# Side-chain swaps in a minibinder against a DUF2442 protein

The target, a DUF2442 domain-containing protein from Rubrivirga sp.: MPGTTAPAPALPDGDRTAPTEPEPVSAFVNASVLTVSLSDGRIVIAPLDWYPRLAYGTDEERAAVHLTWGGLHWHDLDVDISVRGLLDGRRSVETAESLAAWGALVDRRRAQLAAGEEPEPFAPHLPLPDWWDEDDEEE

The starting binder, 69 residues in three helices: SYIMMFDYHFRLYWKFTKKKNPSKEQRQKFIKMQEDFINELKDKGVELSPIYQEKLQMMKDYLEELKKQ

Computed backbone of the complex, before any changes:
């Protein structure tokens, strides 16, 4: 059947599609837990300390969650939590070194926002090009 | 992934806009690096979300401005 999820020309009893991953419907974060309601009626509650980046966030930063297909995203904390990860009970496995580098970037972003400046974007910590600092004066 | 490399190049763009008096050589190398990446995205047919399309346009606009110097 082109372009439809409606009943195929299958037998009357055979209109069940394979399960799809449910979508997030709502999400709430407080100091103790992340609570996510899913489109299939399940509610998943996870300890906040499973997600050190969320724990580092302010109340405002944690509340600024964006619901995406398949997960949750916090723009100001650069956190992505998938529905599959929630259902599988996955925790952050980020190293202390990586978390510290991320936290320093968050601190700089907060200062830039408070100063009315464009905040430094999140990005992987890859080396700058070799020529980047030639004749450059860092501020 | 192309998203990870996009975020890397976008941060380099952001950082370059903050440079104080980049040399002619730094500008030329930056332009080449950014254009090579943009051309790779086009050659590979990478589809970008509207947010990434906006960021790409910001990068392109800056490159055109930089070439005028």
């Amino acid at each position: 059947m082109p372009g439809t999820t409606a009943p195929a020309p299958a037998l009357p009893d055979g209109d069940r599609t394979a399960p799809t991953e449910p979508e997030p419907v709502s999400a709430f974060v407080n100091a103790s837990v992340l609570t996510v309601s899913l489109s299939d009626g399940r509610i998943v509650i996870a300890p906040l300390d499973w997600y050190p980046r969320l724990a580092y966030g302010t109340d405002e930063e944690r509340a600024a969650v964006h619901l995406t297909w398949g997960g949750l995203h916090w723009h100001d904390l650069d956190v992505d939590i998938s529905v599959r990860g929630l259902l599988d009970g996955r925790r952050s496995v980020e190293t202390a070194e990586s978390l510290a580098a991320w936290g320093a970037l968050v601190d700089r972003r907060r200062a830039q926002l408070a100063a009315g400046e464009e905040p430094e974007p999140f990005a992987p910590h890859l080396p700058l090009p070799d020529w980047w600092d030639e004749d450059d004066e860092e501020e | 992934s192309y998203i990870m490399m996009f975020d890397y190049h976008f941060r380099l763009y952001w950082k370059f806009t903050k440079k104080k008096n980049p040399s002619k050589e730094q500008r030329q190398k930056f332009i080449k690096m950014q254009e090579d990446f943009i051309n790779e995205l086009k050659d590979k047919g990478v589809e970008l979300s509207p947010i990434y399309q906006e960021k790409l346009q910001m990068m392109k606009d800056y490159l055109e401005e930089l070439k005028k110097q």

All structures and binding effects described here were predicted by computation, and none is an experimental result.

## The starting site

The binder began against a proline-rich loop near the target's C terminus. Helix 1 lay along target residues Glu118 to Pro129 and reached Trp132, while the binder's Lys29, Phe30 and Met33, in helix 2, gathered around target Trp131. Each trial applied one or more swaps to the template, meaning the best design up to that point.

## Trial 1: K18Q

K18Q left the expected binding about the same, and the template was kept. Binder Lys18, in helix 1, had only grazed target Glu118, whereas Gln18 hydrogen-bonded to the backbone of target Leu67. The binder moved toward target Trp69, His73 and Asp80 and gave up contacts with Glu120 and Pro121, so gains and losses may have cancelled.

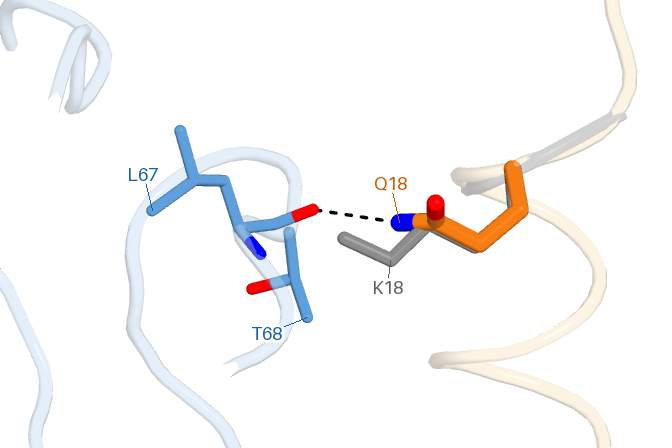
K18Q near target Leu67 and Thr68, with the old binder overlaid on the new pose, the old side chain gray, the new one orange and target residues blue. Dashes in these pictures mark polar contacts in a single prediction; the text follows the consensus of the predictions, so the two can differ.

## Trial 2: F10Y

With F10Y, the design was expected to be a much weaker binder. Tyrosine preserved this helix 1 position's packing against target Pro121 and added a hydrogen bond to Glu118. However, binder Arg11 lost its salt bridge to target Glu120, and binder Asp7 left target Ala123. The new bond may have come at its neighbors' expense.

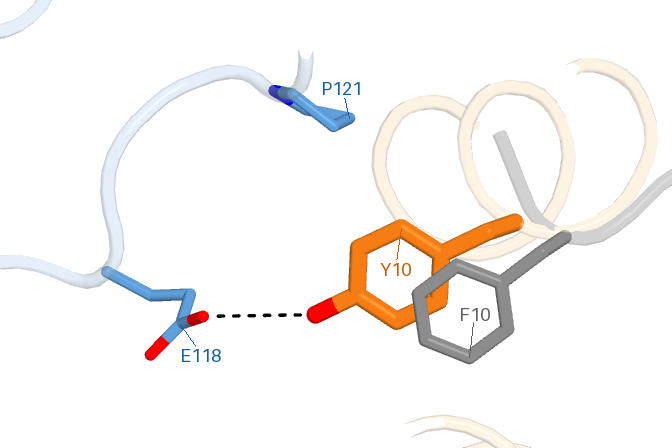
F10Y beside target Glu118 and Pro121.

## Trial 3: F10D

F10D was also expected to give a far weaker binder. The variant could not be placed reliably on the target, so its contacts were unknown. A short, charged aspartate was presumably a poor substitute for a ring resting on target Pro121.

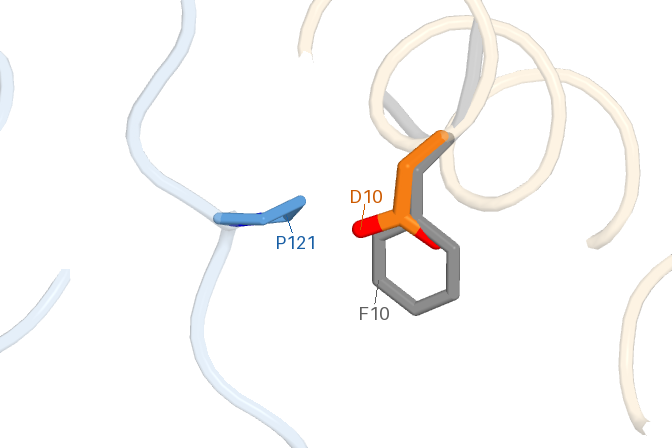
F10D near target Pro121, with the variant overlaid on the earlier pose.

## Trial 4: Q26L

The Q26L variant was expected to be a stronger binder and became the template. In helix 2, Gln26 had hydrogen-bonded to the target backbone at Trp132 and Glu134. Leucine instead packed against target Trp131, Glu134 and Asp135. Nearby, binder Lys19 gained a salt bridge to target Asp133, and binder Ser23 hydrogen-bonded to target Asp135. Covering a tryptophan with a nonpolar side chain may have been worth more than hydrogen bonds that water could also supply.

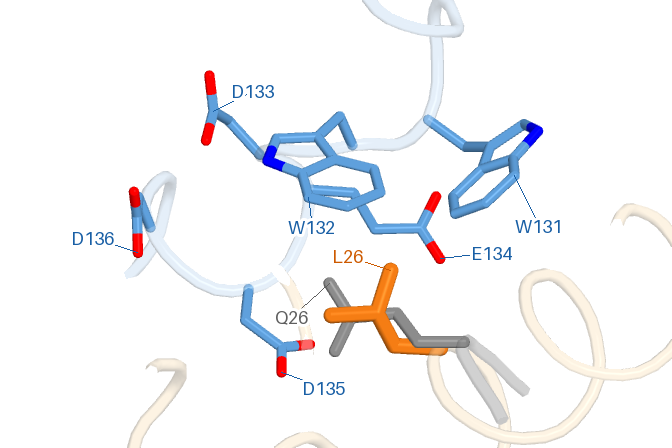
Q26L beside the target segment from Trp131 to Asp136.

## Trial 5: M4Q/F10L

A weaker binder was expected from M4Q/F10L, both in helix 1. Gln4 touched target Pro124 as methionine had, but Leu10 lost the ring's contact with target Pro121 and found no lasting partner. The binder shifted, and its Arg11 parted from target Glu120. Position 10 seemed the likelier cause, although the swaps were not tested separately.

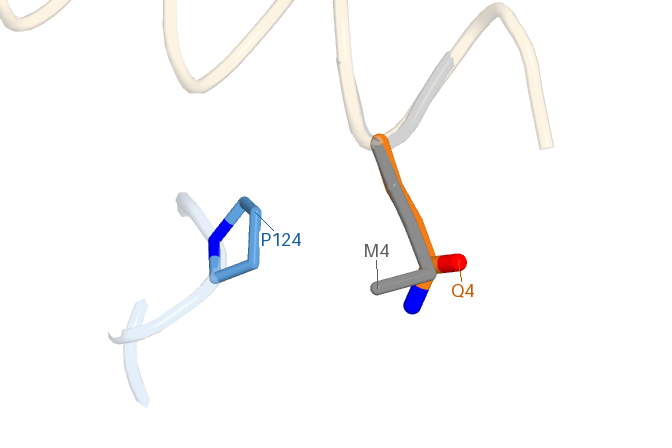
M4Q at target Pro124, with the old binder overlaid on the new pose.

## Trial 6: F10H/E65H

F10H/E65H was expected to make a stronger binder, and both swaps were carried forward. The binder settled into a different pose, in which His10 hydrogen-bonded to target Asp80 in place of the old packing on Pro121. In helix 3, where Glu65 had lacked a stable partner, His65 packed against target Trp69 and hydrogen-bonded to it. Histidine combines a flat ring with polar nitrogens, which plausibly suited this mixed aromatic and acidic surface around the target's strands.

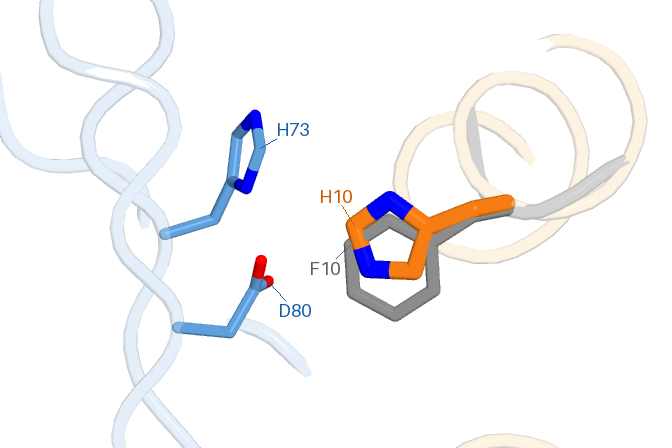
F10H near target His73 and Asp80, with the old binder overlaid on the new pose.

## Trial 7: H10Y

After H10Y, the design was expected to be a weaker binder. Tyr10 still hydrogen-bonded to target Asp80 and also packed against it. Yet binder Tyr8 and Arg11 lost contacts with target Pro124, and binder Trp14 left target His75. The longer side chain may have nudged helix 1 out of position.

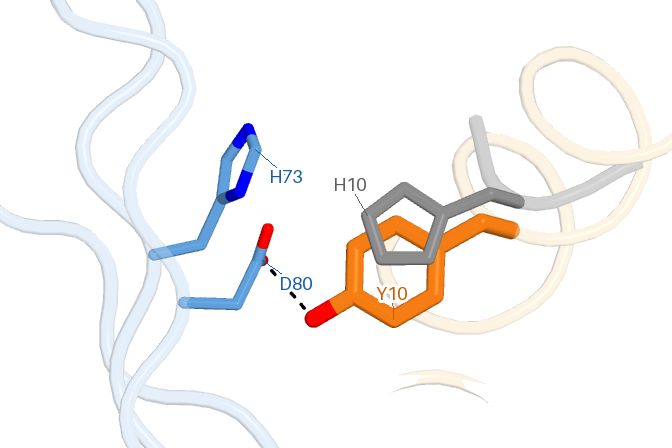
H10Y beside target His73 and Asp80.

## Trial 8: Y62Q

Y62Q was expected to produce a much weaker binder. Tyr62, in helix 3, had rested against target Trp69. Glutamine instead hydrogen-bonded to target Thr68 and the Gly70 backbone, and helix 1 rearranged its contacts. These polar bonds apparently could not replace the broad contact between two aromatic rings.

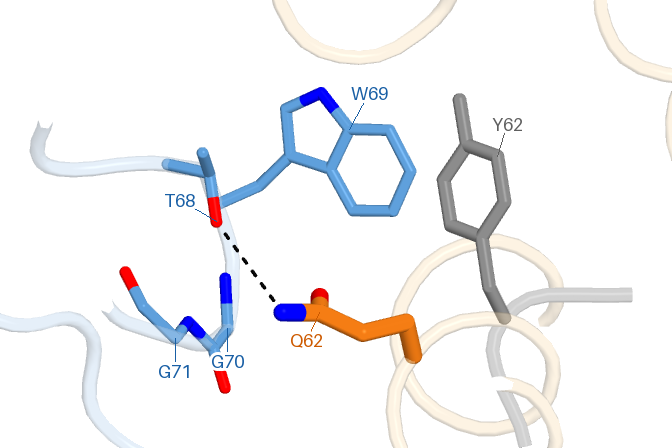
Y62Q near target Thr68, Trp69 and Gly70.

## Trial 9: H65E

The reversion H65E was expected to be a weaker binder. Glu65 still touched target Trp69 but lacked histidine's hydrogen bond, and binder Glu54 lost a salt bridge to target Arg90. By isolating one swap from trial 6, this trial indicated that His65 made a contribution of its own.

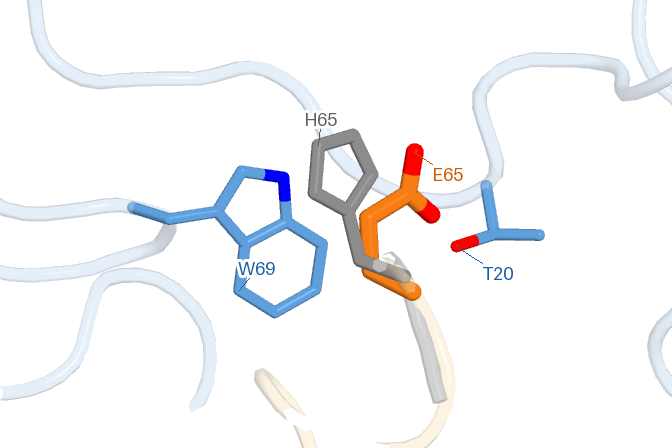
H65E near target Thr20 and Trp69.

## Trial 10: R11W/T17P/M58R

Together, R11W/T17P/M58R gave what was expected to be a far weaker binder. Trp11 reached target Leu128 but gave up arginine's hydrogen bonds to the target backbone at Pro124 and Leu126. Pro17 lost threonine's contacts with target Thr68 and Trp69, and proline tends to disrupt helices. In helix 3, Met58 had lain across target Asp80, Ile81 and Ser82; arginine formed a salt bridge to Asp80 but left Ile81. Any of the three swaps could have been costly.

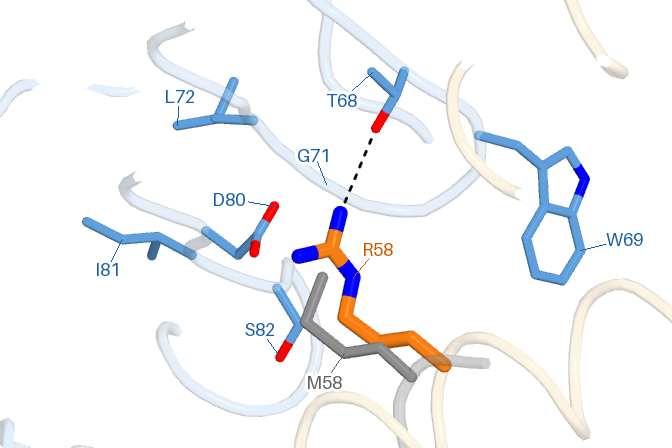
M58R among target Trp69, Asp80, Ile81 and Ser82.

## Trial 11: W14T/F16Y/K55N

W14T/F16Y/K55N was expected to be a much weaker binder. Binder Trp14 had spanned target His66, His73 and His75, whereas the small threonine reached only His73. Asn55, in helix 3, lacked the charge that had paired lysine with target Asp78 and Asp80. Tyr16 kept phenylalanine's contact with target Trp132, so the other two swaps were the more plausible causes.

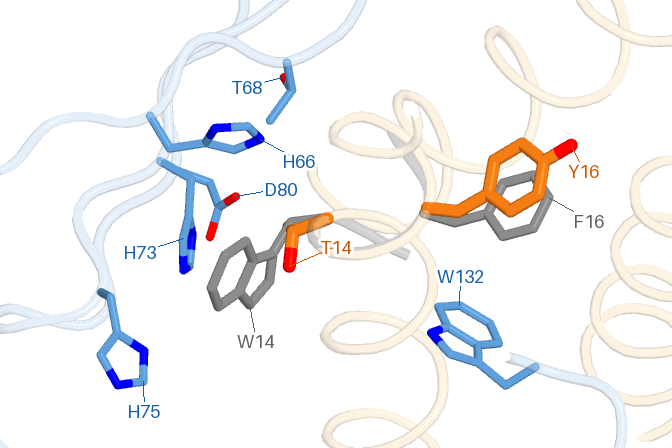
W14T/F16Y with target His66, His73, His75 and Trp132.

## Trial 12: M33L/M58K

For M33L/M58K, the expectation was a far weaker binder. Binder Met33 had touched target Trp131, and binder Met58 had covered the target strand from Asp80 to Ser82. No reliable arrangement emerged for the variant, so contacts could not explain the result. As in trial 10, a positive charge at position 58 accompanied a large predicted loss, but it was never tested alone.

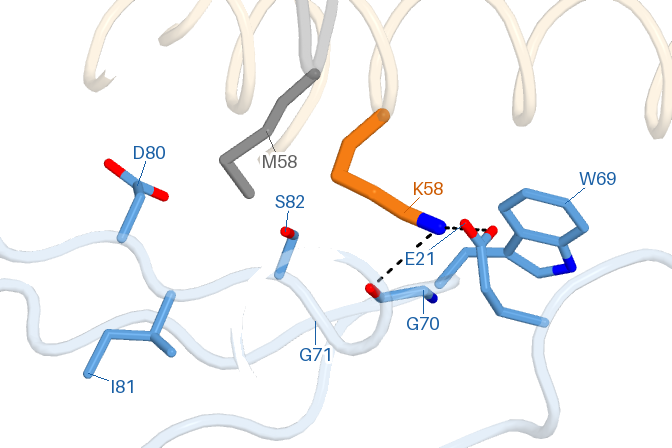
M58K near target Trp69, Asp80, Ile81 and Ser82.

## Trial 13: E54D/K55L/D61F

The helix 3 swaps E54D/K55L/D61F were expected to yield a much weaker binder. Asp54 retained the salt bridge to target Arg90 and added a hydrogen bond to Ser82. Phe61 kept aspartate's contact with target Trp69 and also reached Glu21. Leu55 packed against target Asp80 without lysine's salt bridges to Asp78 and Asp80. Leaving those acids without that positive partner may have hurt, consistent with trial 11.

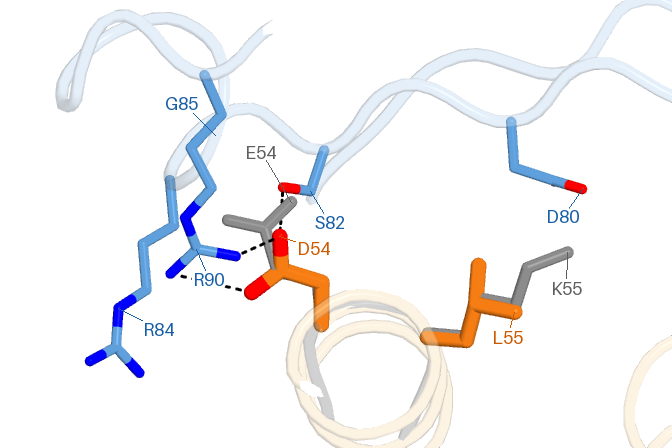
E54D/K55L near target Asp80, Ser82 and Arg90, with the old binder overlaid on the new pose.

## Trial 14: K18Q

On this template, K18Q was expected to give a stronger binder, and it was adopted. Lys18 had only brushed target His66, while Gln18 hydrogen-bonded to the backbone of target Leu67. Some packing was lost, including that of binder Thr17 and Asp61 against target Trp69. The same bond had brought no net gain in trial 1, but helix 1 now already lay beside this strand, so it probably came at less cost.

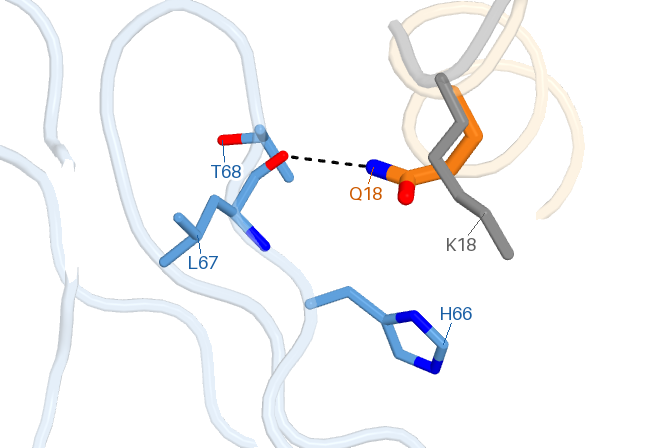
K18Q beside target His66, Leu67 and Thr68.

## Trial 15: H10Y

Repeated with Gln18 in place, H10Y was expected to be a far weaker binder. Tyr10 again kept the hydrogen bond to target Asp80 and added packing, while other helix 1 residues lost contacts with target His66, Ala123 and Pro124. This supported the inference that tyrosine satisfied its own partner while unsettling its neighbors.

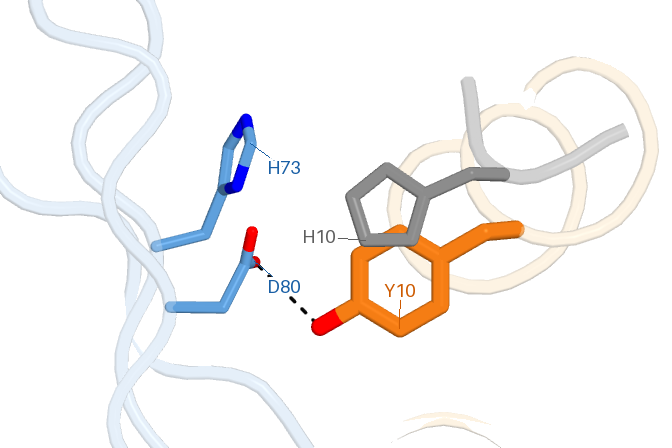
H10Y with target His73 and Asp80.

## Trial 16: D7K/Y8W/L12V

A stronger binder was expected from D7K/Y8W/L12V, which became the template. In helix 1, Lys7 touched target Ala123 as aspartate had. Trp8 preserved tyrosine's packing on target Pro124 and Leu126 and its hydrogen bond to the Pro127 backbone, and extended to Pro129. Val12 stayed on target Pro129 but no longer reached Trp132. The smaller valine may have made room for the larger ring one turn away, though no single swap could be credited.

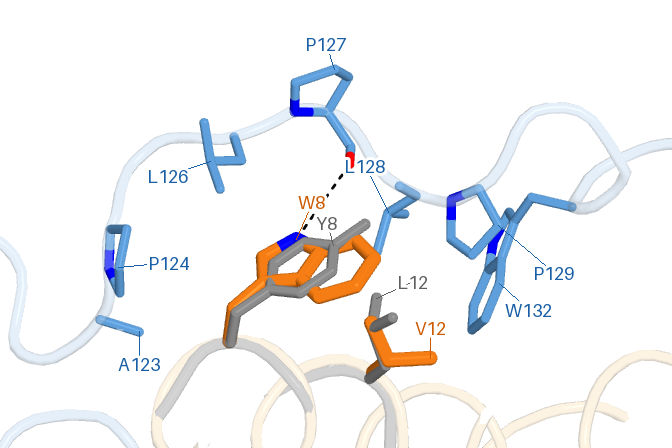
Y8W/L12V along target Pro124, Leu126, Pro127, Pro129 and Trp132.

## Trial 17: W8Y/K15L/M33L

W8Y/K15L/M33L was expected to be a comparable binder, so the template stood. Tyr8 and Leu33 both lost contact with target Pro129, although Leu33 remained on target Trp131. Leu15 packed against target Leu128 and Trp132 just as lysine had, suggesting that this contact relied on the carbon chain. Each swap may have been tolerated, or their effects may have offset one another.

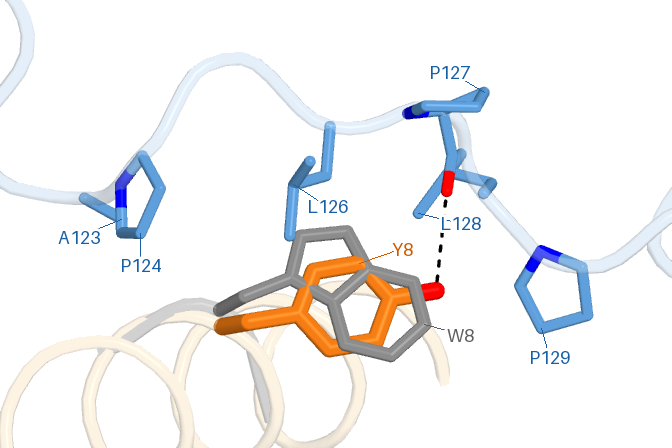
W8Y along the target loop from Ala123 to Pro129.

## Trial 18: E54T

Expected binding was essentially unchanged by E54T, which was not retained. Binder Glu54 had packed against target Val93, whereas threonine only skimmed target Asp80. The Val93 contact therefore seemed to contribute little.

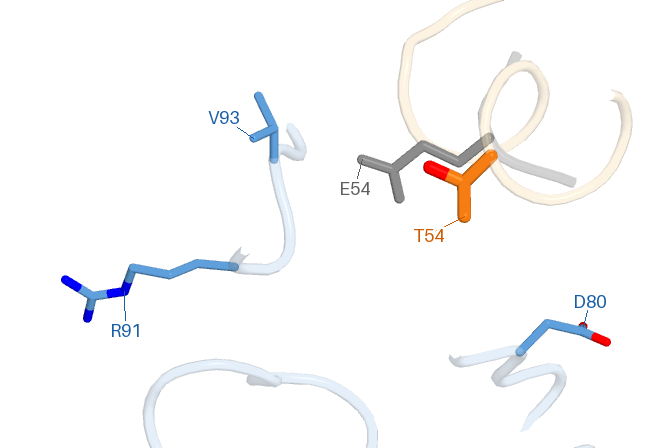
E54T near target Asp80, Arg91 and Val93.

## The final design

The best design was the template from trial 16, carrying D7K/Y8W/F10H/L12V/K18Q/Q26L/E65H. It was expected to be a far stronger binder than the starting design, and its interface was predicted with confidence.

Its sequence: SYIMMFKWHHRVYWKFTQKKNPSKELRQKFIKMQEDFINELKDKGVELSPIYQEKLQMMKDYLEHLKKQ

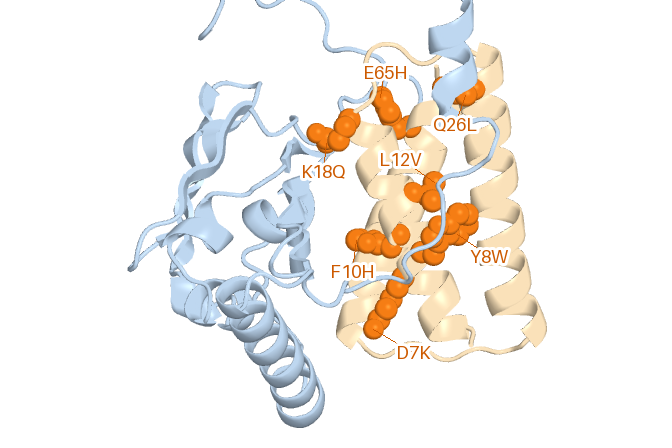
The final complex, with the target pale blue, the binder pale orange and side chains that differ from the start as orange spheres.

## What this target wanted from a binder

The predictions favored a binder that engaged both the proline-rich loop and the target's strands. Along the loop, they favored an aromatic residue at binder position 8 that could also hydrogen-bond to the backbone. Around target Trp131 and Trp132, they favored nonpolar cover, supplied by binder Phe16, Leu26, Phe30 and Met33.

On the strand surface, the preferred binder set His10 against target Asp80, the broad Trp14 ring across the target's histidines, and Gln18 against the backbone of target Leu67. Helix 3 offered a positive Lys55 to target Asp78 and Asp80, an uncharged Met58 to the adjoining strand, and the rings of Tyr62 and His65 to target Trp69. Binder position 54 was more forgiving.

Single swaps argued against tyrosine or aspartate at binder position 10, glutamine at 62 and glutamate at 65. With less certainty, combined swaps argued against shrinking Trp14, neutralizing Lys55, charging position 58 or placing proline in helix 1. Overall, the predictions favored a new hydrogen bond when the surrounding interface could accommodate it, so a swap's value depended on the template that received it.